The target was the bacterial large ribosomal subunit protein bL21.

Target sequence: MYAIVETGGKQYRATQGTVLQVEKLDGAVGSTVTLDKVLLISGEWTTKVGTPVIPKAKVTGEIVAQGRTPKIIVFKKKRRKAYRRSRGHRQSFTSVKITGISEG

Starting binder sequence: GLRDVLNSILDRIDRYSGDFIPIVEEARSSPEREEILIRFYYRVAREIERRRGDVDVEARVFPLENELIIAFLIRRQ

Here is the predicted structure of the unmutated complex.
């Protein structure tokens, strides 16, 4: 059984016991978070699809890390003038261990 | 391929007794293949309607990092 959740404008597959790296969420490491934008729940005996979200469904998890992604260096081979200045982009992220899926 | 995916879904429609039939498919994806896969599953939805004149099919697509999840929302007329 898994759910599709939306947070930070992105969608993720949530399965109990897995760790998701999502767009930054507020909270200390060790705290509980609730993701209430559940778009789909799929299991052996259960199939629910939201319109656009499944009412009262939620996914719970525990924050296990807060961090930033490594720098990203963009290099374009087709430009006549190579722009060697690198400005890294580091995005904040939150790692969430999925602890439960509630259908509502 | 198309024939295999289509036949699998048509068989499930034939076996299902309800008026609303949610069918979920999963496909491995990548940034360069995502658009091609989305177009493929919309084609599957249209082909289901063509072969089953008694259903309406909506495809909802959920792009994830390395996969595509497709829900076919099938309603008997």
């Amino acid at each position: 059984m898994y759910a599709i959740v939306e947070t930070g404008g992105k969608q993720y597959r949530a399965t109990q016991g897995t760790v998701l790296q999502v767009e930054k969420l507020d909270g200390a490491v060790g705290s509980t978070v609730t993701l209430d934008k559940v778009l789909l729940i799929s299991g052996e005996w259960t199939t629910k699809v939201g319109t656009p979200v499944i009412p009262k469904a939620k996914v719970t998890g525990e924050i296990v890390a807060q961090g930033r992604t490594p720098k990203i260096i963009v290099f374009k081979k087709k430009r006549r003038k190579a722009y060697r200045r690198s400005r890294g982009h580091r995005q904040s992220f939150t790692s969430v261990k999925i602890t439960g899926i509630s259908e509502g | 391929g198309l024939r295999d995916v289509l036949n699998s879904i048509l068989d499930r429609i034939d076996r299902y007794s309800g008026d609303f039939i949610p069918i979920v498919e999963e496909a491995r994806s990548s940034p360069e293949r995502e658009e091609i896969l989305i177009r493929f599953y919309y084609r599957v939805a249209r082909e289901i309607e063509r072969r089953r004149g008694d259903v309406d099919v909506e495809a909802r697509v959920f792009p994830l990092e390395n996969e595509l999840i497709i829900a076919f929302l099938i309603r008997r007329q």

Every structure and every change in binding described here was predicted by computer, and none was measured.

The first variant changed the binder from V to L at position 24 and F to T at position 62. Computed binding went down sharply. In the starting binder, F62 on strand 2 lay against the target's I4, L39 and L40, while V24 on strand 1 only grazed the surface. The variant could not be placed reliably. A small, polar threonine probably covered that hydrophobic patch poorly, although the two mutations were not separated. The starting design remained the incumbent.

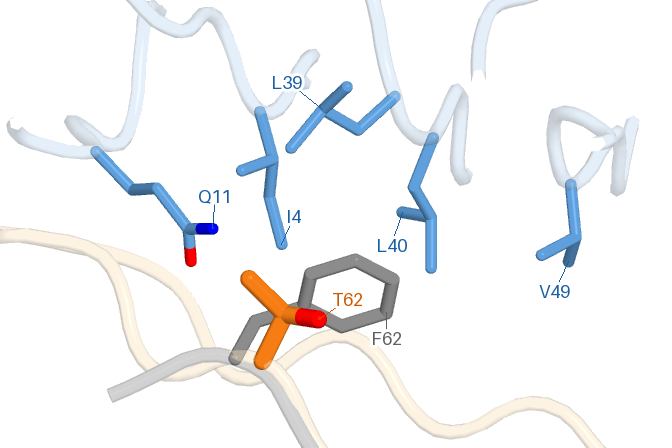
F to T at position 62, overlaid on the earlier pose, with the old side chain in gray, the new one in orange and target residues I4, Q11, L39, L40 and V49 in blue. The close-ups each come from a single predicted structure, whose polar contacts are dashed; a bond that most other predictions lack is treated as absent in the text.

Next came F to M at position 62 with A to Q at position 71, and computed binding fell steeply. The binder's A71, on strand 3, had rested against target V49. No dependable complex emerged, but flexible methionine may have been a poor substitute for a flat ring, and glutamine may have crowded the valine.

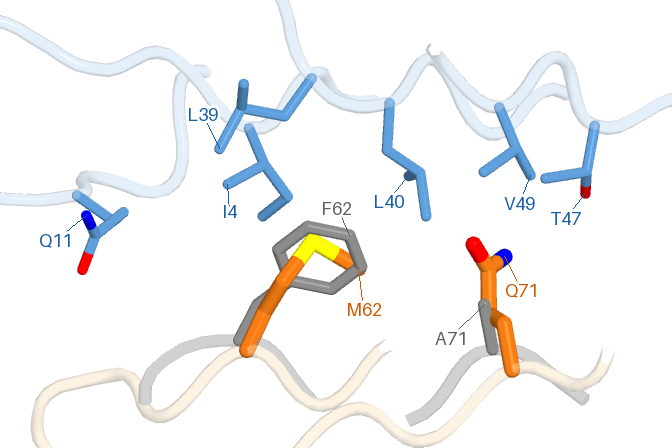
F to M at position 62 and A to Q at position 71, with target I4, L39, L40 and V49.

Combining E to D at position 26, F to I at position 62 and I to W at position 69 sent computed binding far down. The binder's loop residue E26 had hydrogen-bonded to target Y2 and formed a salt bridge with R13, while I69 on strand 3 had touched target I4. The variant's placement was uncertain, so the shorter acid, the missing ring and the bulky tryptophan were all possible causes.

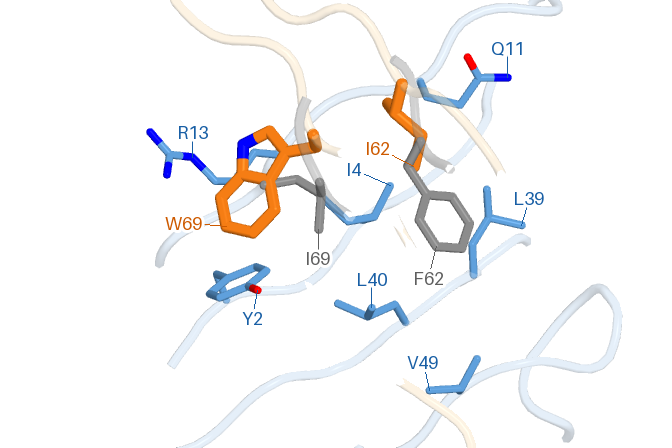
F to I at position 62 and I to W at position 69, with target Y2, I4, R13, L39 and L40.

With S to G at position 17, P to R at position 63 and I to V at position 69, computed binding went up. Binder loop position 17 made no lasting contact, and position 63 on strand 2 only brushed target Q11 before and after. The smaller V69 still met target I4, which the binder's L64 now reached too. Trimming position 69 may have allowed closer packing, though the glycine or the removal of proline could also have relaxed the backbone. This variant became the incumbent.

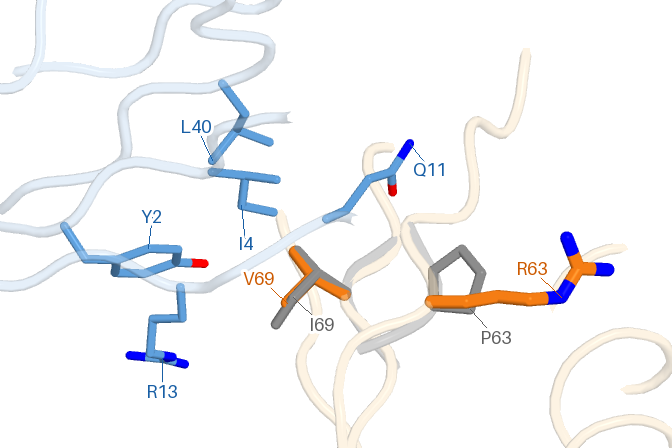
I to V at position 69 and P to R at position 63, with target Y2, I4, Q11, R13 and L40.

The mutations F to M at position 40 and A to G at position 45 left computed binding about level. Both lay in the binder's helix 2, with no steady hold on the target in either form, and neither was kept.

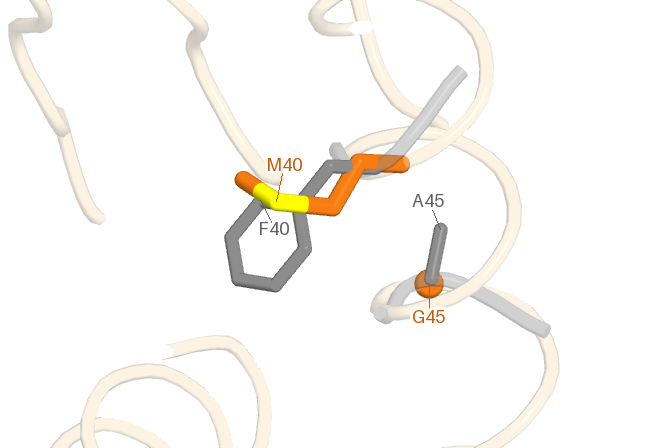
F to M at position 40 and A to G at position 45, with no target residue close enough to draw.

Another variant paired E to F at position 26 with L to Y at position 64. Computed binding dropped heavily, and no trustworthy pose was found. Phenylalanine could not reproduce the glutamate's polar bonds to target Y2 and R13. The binder's loop residue L64 had nestled among target I4, Q11, Y12 and R13, where a larger, stiffer tyrosine may not have fitted.

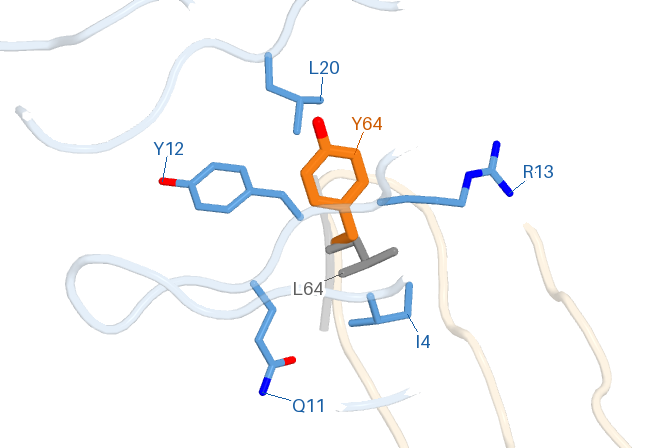
L to Y at position 64, with target I4, Q11, Y12, R13 and L20.

After E to D at position 26 and L to V at position 73, computed binding went down a long way. The binder's D26 kept the salt bridge to target R13 but lost the hydrogen bond and packing with Y2. On strand 3, V73 gave up the leucine's contact with target V49. Elsewhere, binder R60 gained contact with V49, and binder L64 parted from I4. Either shortened side chain could have loosened the interface.

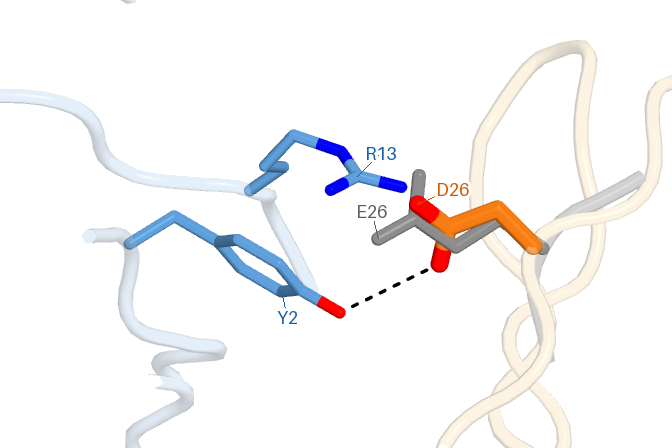
E to D at position 26, with target Y2 and R13.

Changing R to K at position 60, F to R at position 62 and V to E at position 69 lowered computed binding greatly. The binder's R60, on strand 2, had hydrogen-bonded to the backbone of target G50. The variant had no clear docking position. A likely cause was the cost of burying charges at positions 62 and 69 against the nonpolar surface around target I4, though the shorter lysine may have contributed.

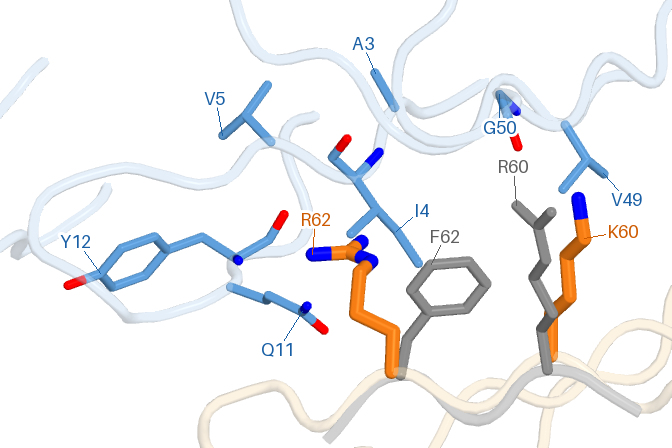
F to R at position 62 and R to K at position 60, overlaid on the earlier pose, with target I4, Q11, V49 and G50.

A variant carrying F to Y at position 62 and A to S at position 71 saw computed binding go down. The binder's Y62 still lay against target I4, L39 and L40, and S71 against V49, but binder R60 lost its hydrogen bond to G50. Each mutation added a hydroxyl beside hydrophobic side chains, where shedding water was probably unfavorable. The incumbent stood.

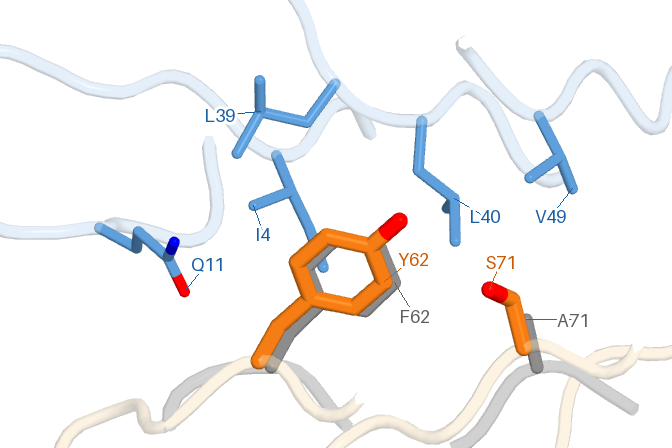
F to Y at position 62 and A to S at position 71, with target I4, L39, L40 and V49.

When A to P at position 27 was joined with L to T at position 73, computed binding went up. The binder's T73 kept contact with target V49, loop residue P27 made no steady contact, and the pose shifted. Binder I21 now met target T47 in place of binder P22, and R60 gained packing and a backbone hydrogen bond with target P52, while E26 let go of Y2. Proline may have stiffened its loop, or threonine may have suited the new pose. Size alone was an unlikely explanation, since the similarly sized valine had lost V49. Both mutations passed into the new incumbent.

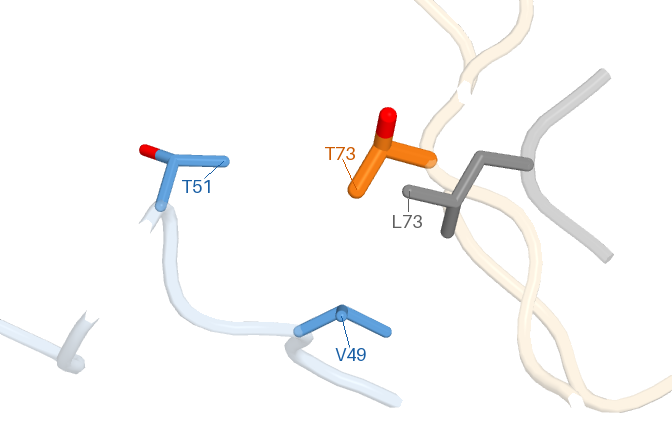
L to T at position 73, with target V49 and T51.

Following A to G at position 45 and Q to N at position 77, computed binding hardly moved. Neither the helix 2 site nor the binder's C-terminal residue engaged the target before or after, and the incumbent was retained.

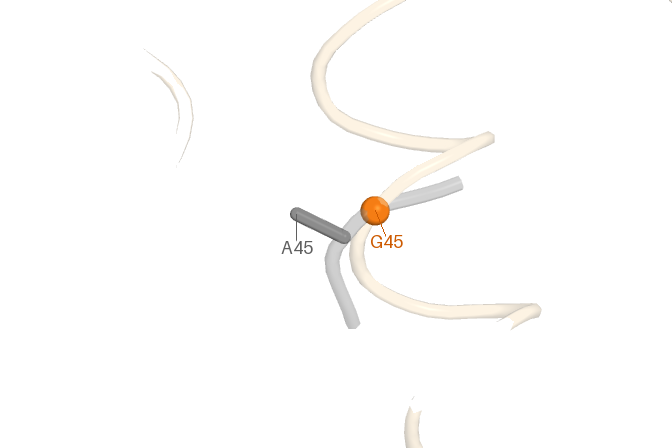
A to G at position 45, with no target residue near enough to show.

Pairing F to Y at position 62 with A to M at position 71 drove computed binding sharply down, leaving no credible pose. The same tyrosine had done less harm alongside serine, which suggested that a long methionine found too little room against target V49. The comparison was imperfect, because the incumbent had changed in between.

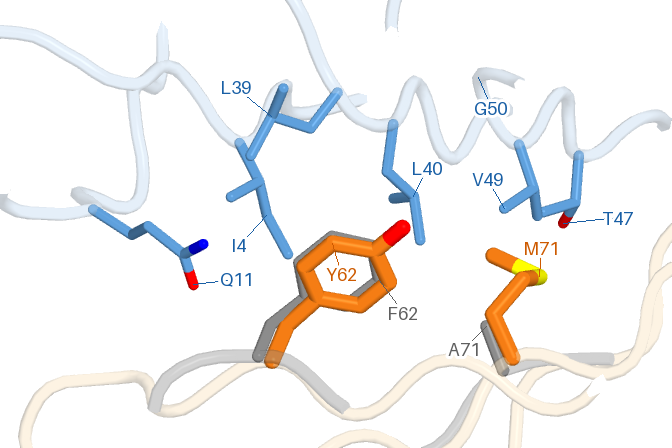
F to Y at position 62 and A to M at position 71, overlaid on the earlier pose, with target I4, L39, L40 and V49.

The charge reversals D to R at position 4 and R to E at position 33 left computed binding essentially unchanged. These sites, in the binder's helices 1 and 2, had no stable target partner with either charge, and the mutations were set aside.

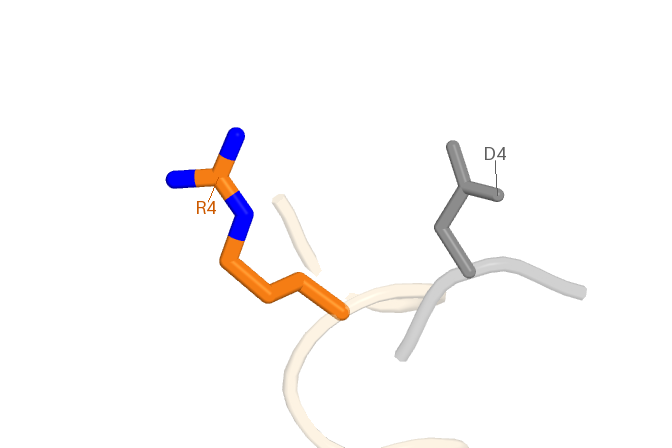
D to R at position 4, with the old binder overlaid on the new pose and no target residue within drawing range.

With D to R at position 4, E to A at position 26 and Q to N at position 77, computed binding held about steady. None of these binder residues made a persistent contact before or after. E26 had disengaged in the shifted pose, which probably explained why its acid group was now dispensable. The incumbent stayed in place.

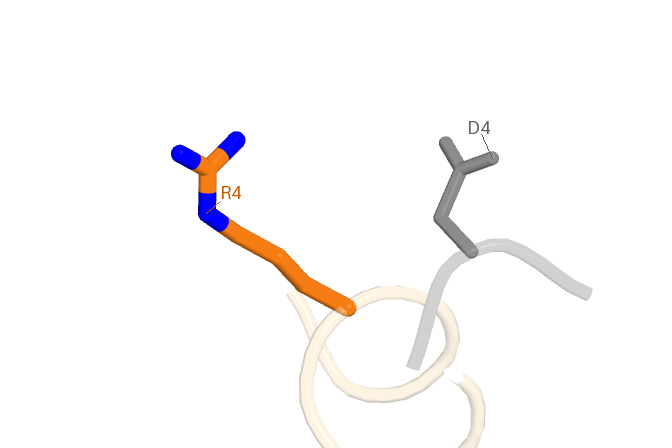
D to R at position 4, with the old binder superimposed on the new pose and no target residue close enough to appear.

The combination of R to F at position 28, I to A at position 48 and A to V at position 59 brought computed binding down. These binder sites, in a loop, helix 2 and strand 2 respectively, had no regular target contact in either form, and binder E25 even gained a hydrogen bond to target Y2. The contacts did not explain the decline.

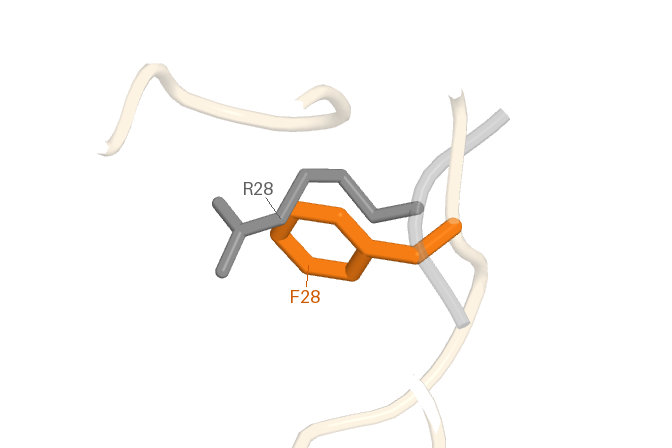
R to F at position 28, with no target residue near enough to draw.

One variant brought together F to N at position 20, R to L at position 60 and R to A at position 75. Computed binding went down steeply, and the binder could not be positioned with confidence. Its F20, in a loop, and R75, on strand 3, had only skimmed target T47 and T51 respectively. Leucine could not replace the arginine's hydrogen bonds to the backbone of target G50 and P52, making position 60 a plausible but unproven cause.

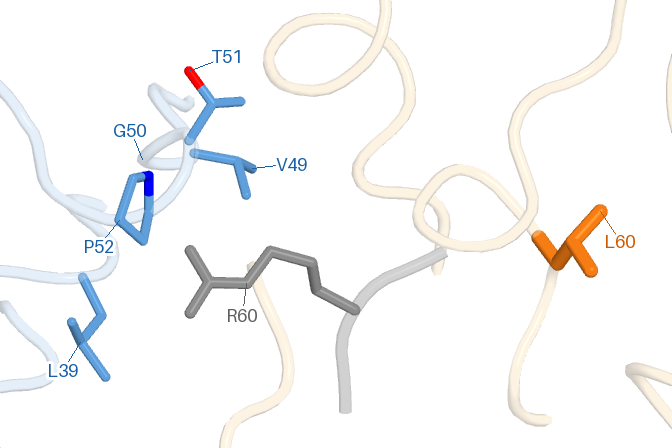
R to L at position 60, overlaid on the earlier pose, with target L39, V49, G50, T51 and P52.

The best design overall carried S to G at position 17, A to P at position 27, P to R at position 63, I to V at position 69 and L to T at position 73. Its computed binding was far above that of the start, and its interface was predicted with confidence.

Final binder sequence: GLRDVLNSILDRIDRYGGDFIPIVEEPRSSPEREEILIRFYYRVAREIERRRGDVDVEARVFRLENELVIAFTIRRQ

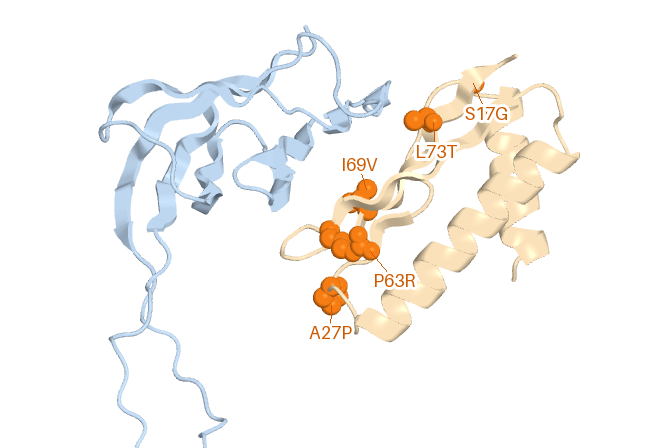
The whole final complex, with the target in pale blue, the binder in pale orange and side chains that differ from the start as orange spheres.

Against this target, the predictions favored closely fitting nonpolar side chains over the exposed strands: phenylalanine at binder position 62 for target I4, L39 and L40, leucine at 64 for I4 and Q11 through R13, and a modest aliphatic residue such as valine at 69 for I4. Target V49 was well served by a small alanine at 71 and, in the company of binder P27, threonine at 73. The binder's I21 added packing against target L40 and T47.

Polar contacts bordered this center in the favored design. Binder R60 hydrogen-bonded to the backbone of target G50 and P52, binder D19 to the backbone of V49, and the backbone of binder R63 to Q11, while binder E67 paired with target R13. The predictions disfavored variants that replaced F62, put charge or bulk at 69, enlarged 64 or 71, or removed R60, although each of these changes was tested only alongside others. Mutations in the binder's helices brought no computed gain.